Mutating an antibody Fv against a DUF6916 protein

The target is a DUF6916 domain-containing protein from Pseudomonadota.

Target sequence, possibly one domain of the protein: MELLTLEHFAAHVNETYSAQLNDNEVPFVLVEARALSTRPQQGERAAFSLLFRNGSSFLFPQQIYMMRHDSIGEVGIFLVPVAREREGFLYQAIFN

Starting Fv, with heavy chain (HC) and light chain (LC) each numbered sequentially: VH: EVQLVESGAEVKKPGSSVKVSCKASGGSLDYYIVSWVRQAPGQGLEWMGGIIPITGATNYAQKFQGRVTITADRSTSTVYMELSGLRSEDTAVYYCARNVMGAYGFYAFLWGRGTLVTVSS VL: QSVLTQPPSASGTPGQRVTISCSGSSSNIGRFSVYWYQQLPGTAPKLLIYRNNNRPSGVPDRFSGSKSGTSASLAISGLRSEDEADYYCATVDKNGTGLVFGGGTKLTVL

Backbone model:
Amino acid sequence: MELLTLEHFAAHVNETYSAQLNDNEVPFVLVEARALSTRPQQGERAAFSLLFRNGSSFLFPQQIYMMRHDSIGEVGIFLVPVAREREGFLYQAIFN
Amino acid sequence: EVQLVESGAEVKKPGSSVKVSCKASGGSLDYYIVSWVRQAPGQGLEWMGGIIPITGATNYAQKFQGRVTITADRSTSTVYMELSGLRSEDTAVYYCARNVMGAYGFYAFLWGRGTLVTVSS
Amino acid sequence: QSVLTQPPSASGTPGQRVTISCSGSSSNIGRFSVYWYQQLPGTAPKLLIYRNNNRPSGVPDRFSGSKSGTSASLAISGLRSEDEADYYCATVDKNGTGLVFGGGTKLTVL
């Protein structure tokens, strides 16, 4: 299993990731993929952040979401809500 | 080389509170989950909760909800765990751990040495 | 009662292969990665296996992990006396918010 990096996500900005919640799918649009200033440690990768948008008025809680994307496949992503927008919320994922 | 330096051992009376600190030396905690894990004498590891310092976001194990508070001071790269309403069964070594975040979970390469908290009357 | 079930003890002689099981459920191991920690007496836990079967730098290749369905296994080949320790499996809890640990396995090298 290959370690996911910033480059795996950067090509797919503005694409939708489908999160599975019970029997439903919830769309999260990847709106930003950004390198973070880090010094990788043992077993770590160069850190990056992803910013996802969902337009629902429902605030999705901080947790791991099992996401699916046609090019990346299935990935578990820990999302933290970080901002309210005019319609919906922004959610941050940090990989390191 | 980053190290987590925990505060010293404590002896507490039942009903009181304890606040244990965990300071990163030679690195940052901002983009990690900093977890607290305890281990009672002769017992296994028990996850208590964690914080992401850059956002302030916390999650707590249900067992400790309402008794534990985890906070971060980003200016000093220090995370704190406060446990209230102490009982004798809270006697344990309390570890902080810096977890990387990745696909399908998070895991800790870096652990503090642990802080013994003894609760006795 | 641990959410993840491990045998409380295991043993082997130097040079042998030992396996340690970790049983969970579809809501935890079935969804999330499994991690293994080694704890030598009087020390903090040390990450031994991450993301089911990966070794951190510095962990010998005689340690290996696997996951199948709702269970995971740690294998130690070429057993050595310094492997005598407690071993814990861990994964993400059913809510996706935190971690759960197995009850631990005390490995004795005879």
């Amino acid at each position: 299993m290959e370690l996911l990096t910033l480059e795996h996500f950067a090509a797919h900005v503005n694409e939708t990731y489908s999160a599975q919640l019970n029997d439903n799918e919830v769309p999260f649009v990847l709106v930003e993929a950004r390198a973070l200033s880090t010094r990788p440690q043992q077993g770590e990768r160069a850190a990056f952040s992803l910013l996802f948008r969902n337009g629902s008025s429902f605030l999705f809680p901080q947790q791991i979401y099992m996401m699916r994307h046609d090019s990346i496949g299935e990935v578990g992503i820990f999302l933290v809500p970080v901002a309210r927008e005019r319609e919906g919320f922004l959610y941050q994922a940090i990989f390191n | 080389e980053v190290q987590l330096v925990e505060s010293g051992a404590e002896v507490k009376k039942p009903g009181s509170s304890v606040k244990v600190s965990c300071k990163a030396s030679g690195g940052s905690l901002d983009y990690y989950i900093v977890s607290w894990v305890r281990q009672a004498p002769g017992q296994g590891l028990e996850w208590m909760g964690g914080i992401i310092p850059i956002t302030g976001a916390t999650n707590y194990a249900q067992k400790f909800q309402g008794r534990v508070t985890i906070t971060a001071d980003r200016s000093t790269s220090t995370v704190y765990m406060e446990l209230s309403g102490l009982r004798s069964e809270d006697t344990a070594v309390y570890y902080c751990a810096r977890n990387v975040m990745g696909a399908y979970g998070f895991y800790a390469f870096l652990w503090g040495r642990g802080t013994l908290v003894t609760v006795s009357s | 009662q641990s959410v993840l079930t491990q045998p409380p003890s295991a043993s082997g002689t130097p040079g042998q292969r030992v396996t340690i099981s970790c049983s969970g459920s579809s809501s935890n191991i079935g969804r999330f990665s499994v991690y293994w920690y080694q704890q030598l007496p009087g020390t903090a836990p040390k990450l031994l296996i991450y993301r089911n079967n990966n070794r951190p730098s510095g962990v010998p290749d005689r340690f290996s992990g696997s996951k199948s369905g709702t269970s995971a296994s740690l294998a130690i080949s070429g057993l050595r006396s310094e492997d005598e320790a407690d071993y814990y499996c861990a994964t993400v809890d059913k809510n996706g918010t935190g971690l759960v640990f197995g009850g631990g396995t005390k490995l004795t090298v005879l």

All structures and binding effects here are computed rather than measured, so they may be mistaken.

Round 1. The framework mutation LC Y50G comes out far behind the starting design in the prediction. The tyrosine only grazes target G43, yet with glycine the Fv cannot be placed reliably on the target. So small a contact does not explain the loss; the ring may support the neighbouring binding loops.

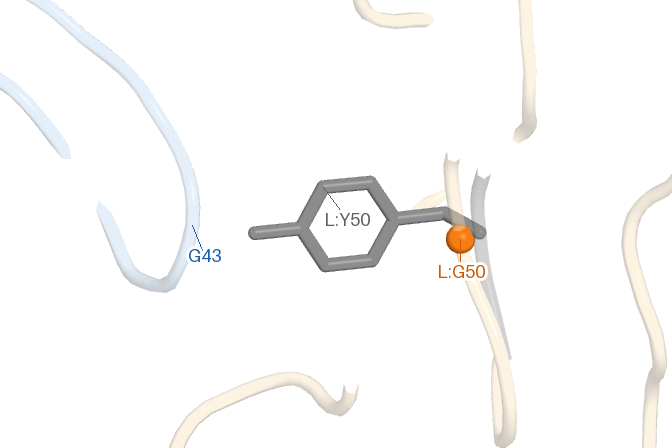
LC Y50G overlaid on the parent pose near target G43, with the old side chain gray, the new residue orange and the target blue. Here and below, any dashes link polar atoms that lie close in one sampled model; the description keeps to bonds found in a majority of the models.

Round 2. HC I33T/Y104S with LC R51H falls behind the parent sequence, still the starting design. In CDR-H3, Y104 lies against target M66, V75 and G76 and hydrogen-bonds to the backbone of E74 and V75; serine keeps only the main-chain bond to G76. HC T33 loses a faint contact with target F78, and LC H51 only brushes target L3, though HC Y31 and F109 gain packing on target T38 and E44. Losing the Y104 ring is a plausible cause, but it is not tested alone.

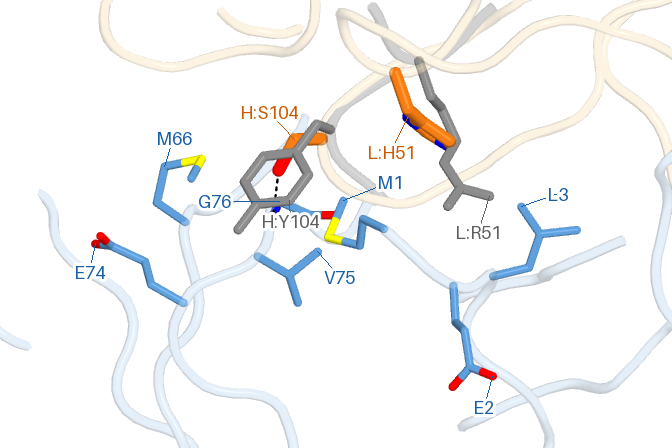
HC Y104S and LC R51H with target L3, M66 and E74 to G76.

Round 3. The prediction puts HC N59R, in CDR-H2, far behind. Asparagine hydrogen-bonds to target Q62, whereas the arginine variant has no dependable binding mode. A long, charged side chain probably fits poorly where a short amide reaches its partner.

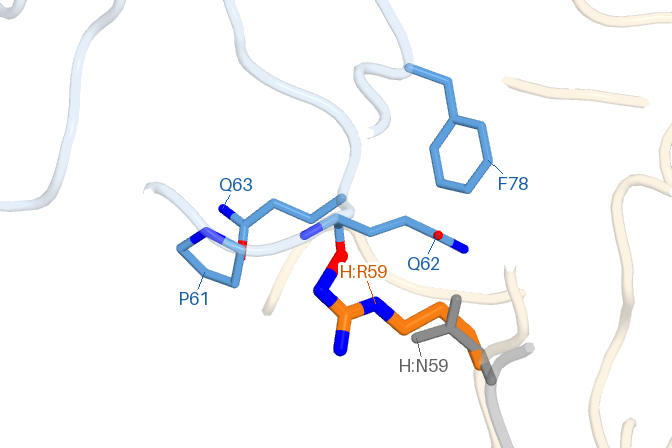
HC N59R beside target P61, Q62, Q63 and F78.

Round 4. LC R51Y, in CDR-L2, comes out ahead in the prediction and joins the parent sequence. Arginine rests against target L3 but brings its positive charge close to target R45. Tyrosine keeps the leucine contact without the charge, so the gain likely reflects relieved repulsion. The histidine of round 2 held that contact only weakly and came with other mutations.

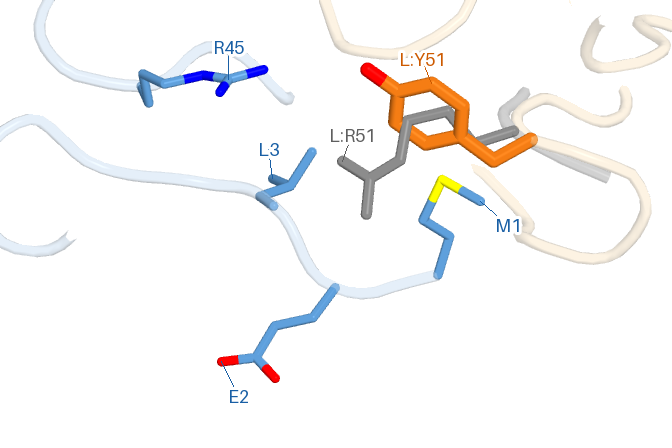
LC R51Y with target M1, E2, L3 and R45.

Round 5. With HC Y31P in CDR-H1, the design lands behind the new parent sequence. The backbone hydrogen bond to target N96 survives, but the ring's packing against target L36, T38 and I94 is gone, and HC Y32 stops packing against target E44. Proline seems too small to cover this largely nonpolar patch.

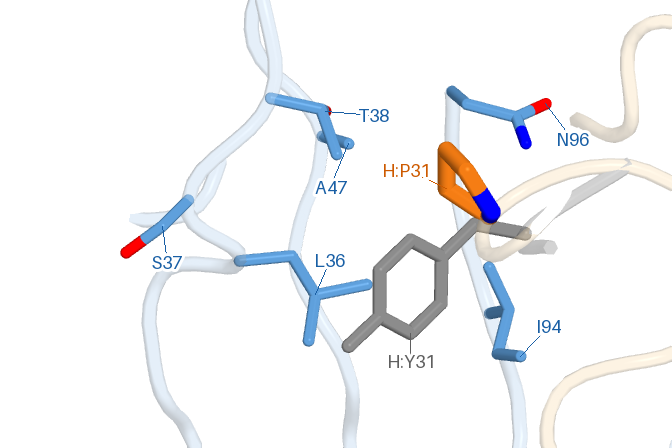
HC Y31P among target L36, T38, I94 and N96.

Round 6. HC Y107Q, in CDR-H3, is predicted to finish far behind. Tyrosine lightly touches target L3 and R45, and glutamine makes no lasting contact. Other residues suffer too: target E44 loses its salt bridge to HC R98 and its packing with HC Y32, and HC Y104 loses its hydrogen bond to target V75. This suggests that the ring holds the loop in shape.

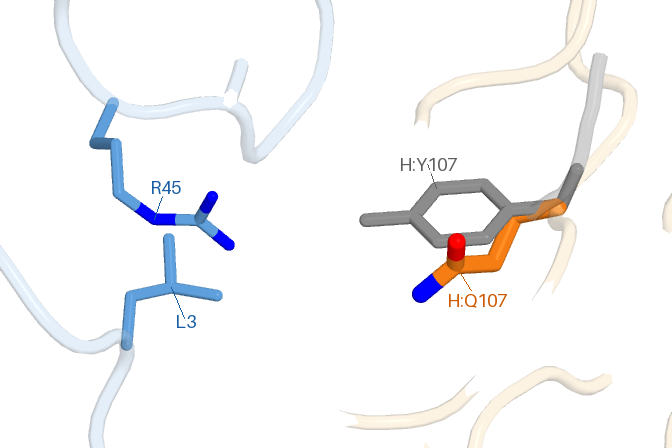
HC Y107Q near target L3 and R45.

Round 7. Also in CDR-H3, HC G102W comes out far behind. Glycine sits just within reach of target R45, G76 and F95, and with tryptophan no convincing complex forms. There is probably no room for an indole ring.

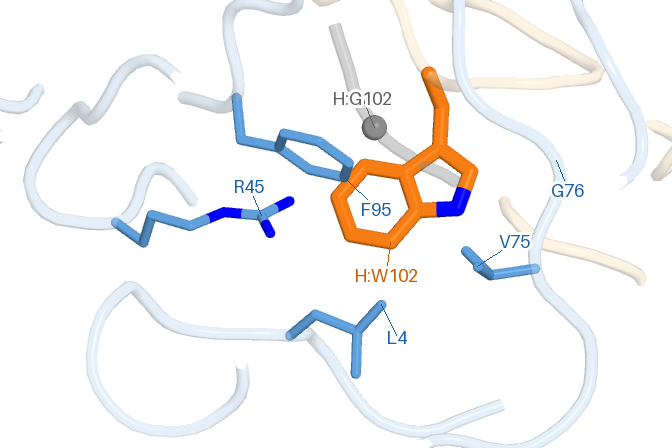
HC G102W overlaid on the parent pose, with target R45, G76 and F95.

Round 8. LC G96A, in CDR-L3, ends far behind in the prediction. Alanine retains glycine's main-chain hydrogen bond with target I64 and adds packing there, while HC A57 gains packing against target V80. These contacts do not explain the result. Perhaps the loop needs a backbone shape that glycine adopts more easily.

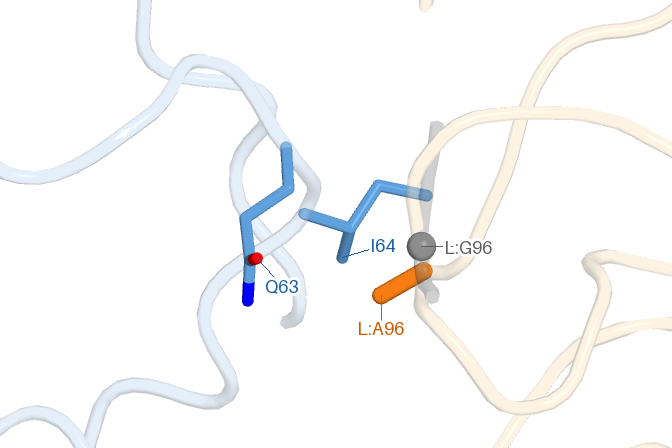
LC G96A beside target Q63 and I64.

Round 9. Combining HC I54V/A57T in CDR-H2 with LC G96V leaves the design far behind. In the parent sequence, HC I54 skims target I94, HC A57 skims target Q62 and V80, and LC G96 bonds to the backbone of target I64. The variant's placement is uncertain. Round 8 makes G96V a suspect, although the effects cannot be separated.

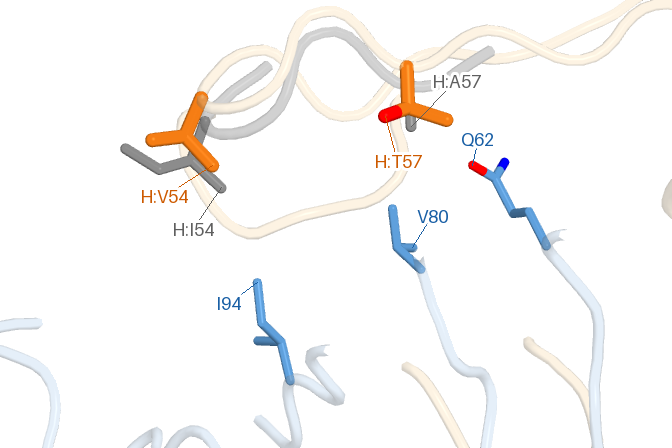
HC I54V/A57T overlaid on the parent pose, with target Q62, V80 and I94.

Round 10. The CDR-L1 mutation LC F32L comes out far behind. Phenylalanine covers target I64 and M66, and with leucine the Fv finds no reliable position. These strand residues appear to need a broad, flat ring as well as hydrophobicity.

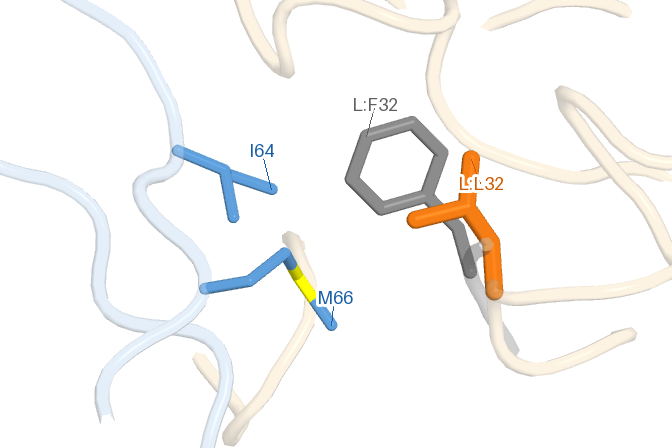
LC F32L overlaid on the parent pose, with target I64 and M66.

Round 11. HC Y32F/M101I/F109H moves ahead in the prediction, and all three mutations are carried forward. In CDR-H1, F32 stays against target N96 but gives up tyrosine's hydrogen bond and packing with target E44. In CDR-H3, I101 keeps methionine's contacts with target I94 and N96 and adds a backbone hydrogen bond to target R45. HC H109 trades packing against target Q42 and G43 for a glancing contact with E44, which also loses its salt bridge to HC R98. No single mutation can take the credit, but the lost E44 interactions appear dispensable in this combination.

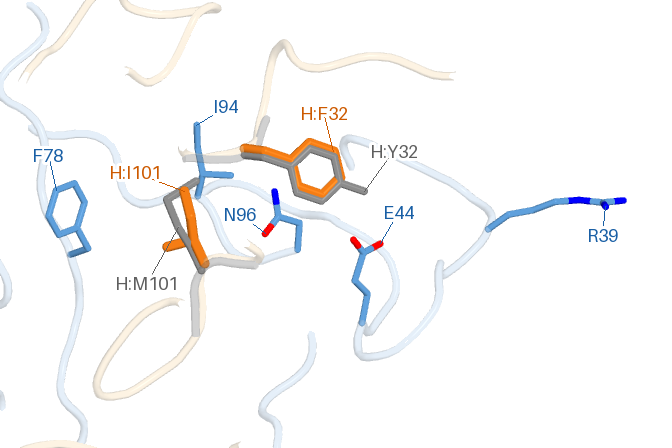
HC Y32F/M101I with target E44, F78, I94 and N96.

Round 12. HC I101Q comes out about level with the parent sequence, which keeps isoleucine. Glutamine makes the same backbone bonds to target R45 and N96 and also leans on target I94. Its methylene groups presumably stand in for the nonpolar side chain here.

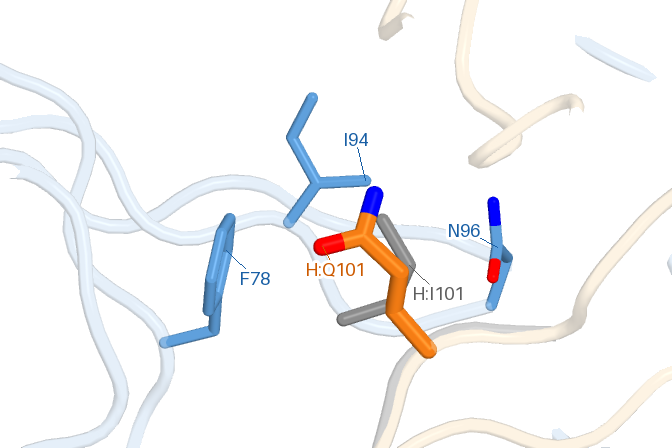
HC I101Q with target F78, I94 and N96.

Round 13. The prediction places HC V100Y, in CDR-H3, ahead, and it enters the parent sequence. Valine only packs against target E44. Tyrosine keeps that contact, reaches target N96 and hydrogen-bonds to target Q41 and E44; elsewhere, HC T58 and N59 gain contacts with target Q62. A ring tipped with a hydroxyl seems well suited to this polar target loop, offering both surface and hydrogen bonds.

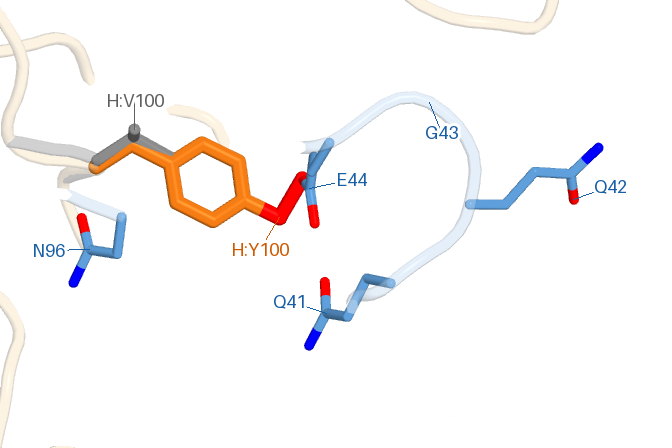
HC V100Y with target Q41 to E44 and N96.

Round 14. LC G96S drops far behind. Glycine's main-chain pairing with target I64 gives way to a complex that cannot be modelled with confidence. With alanine and serine each losing alone, even a small side chain seems to disturb this part of CDR-L3.

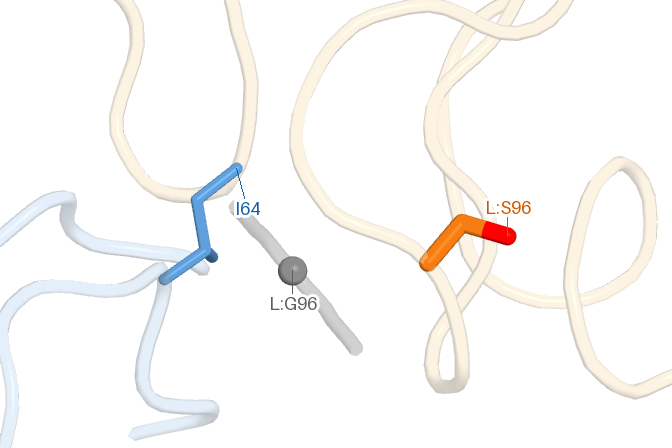
LC G96S overlaid on the parent pose, beside target I64.

Round 15. HC I101Y comes out far behind in the prediction. Tyrosine still meets target I94 and adds F78, but isoleucine's backbone hydrogen bonds to target N96 disappear. Methionine and glutamine both hold those bonds, so the bulky ring probably pushes the main chain out of position.

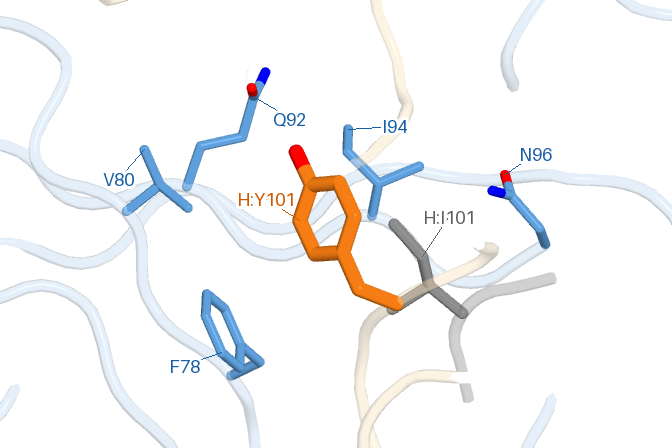
HC I101Y among target F78, V80, Q92, I94 and N96.

Round 16. HC I101Q, now in a parent sequence containing HC Y100, falls behind. Both residues touch target I94 and bond through the backbone to N96, so the contacts do not show why. The contrast with round 12 suggests that tolerance for glutamine depends on its neighbours.

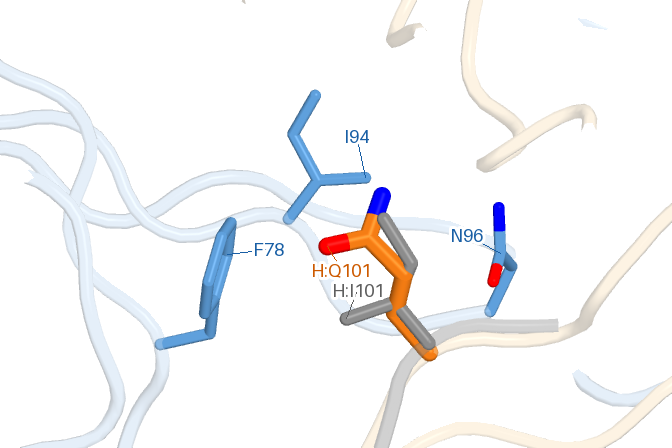
HC I101Q beside target F78, I94 and N96.

Round 17. With HC F32M, the prediction is far behind the parent sequence. Methionine rests against target N96 as phenylalanine does, and HC F106 gains packing with target I64. However, target Q62 loses its hydrogen bond to the HC T58 backbone and its packing with HC N59. The rigid ring may help seat the heavy-chain loops in a way that flexible methionine cannot.

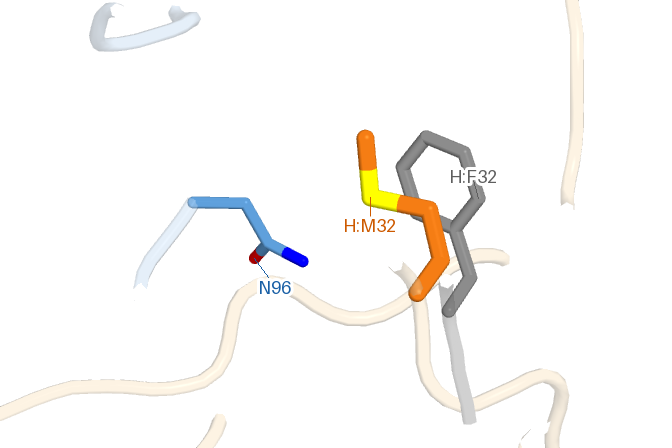
HC F32M next to target N96.

The best design is the one from round 13, carrying HC Y32F/V100Y/M101I/F109H and LC R51Y. It comes out far ahead of the start in the prediction, with a confidently modelled interface.

Final sequence: VH: EVQLVESGAEVKKPGSSVKVSCKASGGSLDYFIVSWVRQAPGQGLEWMGGIIPITGATNYAQKFQGRVTITADRSTSTVYMELSGLRSEDTAVYYCARNYIGAYGFYAHLWGRGTLVTVSS VL: QSVLTQPPSASGTPGQRVTISCSGSSSNIGRFSVYWYQQLPGTAPKLLIYYNNNRPSGVPDRFSGSKSGTSASLAISGLRSEDEADYYCATVDKNGTGLVFGGGTKLTVL

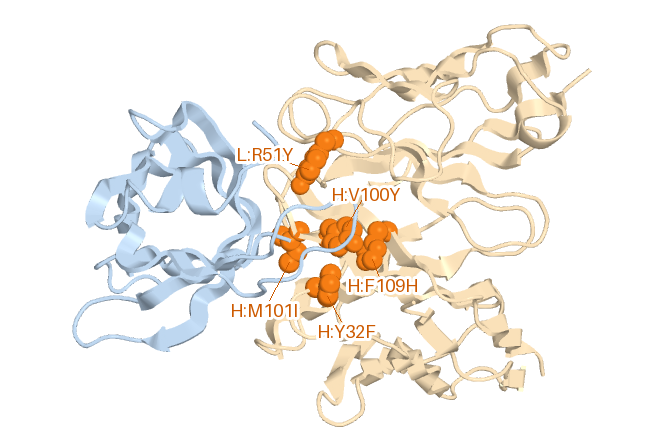
The final complex, with the target pale blue, the binder pale orange and side chains that differ from the start as orange spheres.

The predictions favor a binder that pairs its main chain with the target's: HC 101 with N96, HC Y104 with G76, and LC G96 with I64. That calls for glycine at LC 96 and a medium-sized side chain, preferably nonpolar like isoleucine, at HC 101. Around these bonds they favor aromatic rings, with HC Y31 over target L36 and I94, HC F32 against N96, LC F32 on I64 and probably HC Y104 across M66 and V75. Polar target residues are best met by tyrosine at HC 100 for Q41 and E44, and by a short amide at HC 59 for Q62. Near target L3 and R45, neutral tyrosine at LC 51 is preferred to a positive charge.

The predictions disfavor large rings at HC 101 and 102, arginine at HC 59 and proline at HC 31. They also argue for keeping LC Y50 and HC Y107, which make little contact with the target but appear to support the loops that do.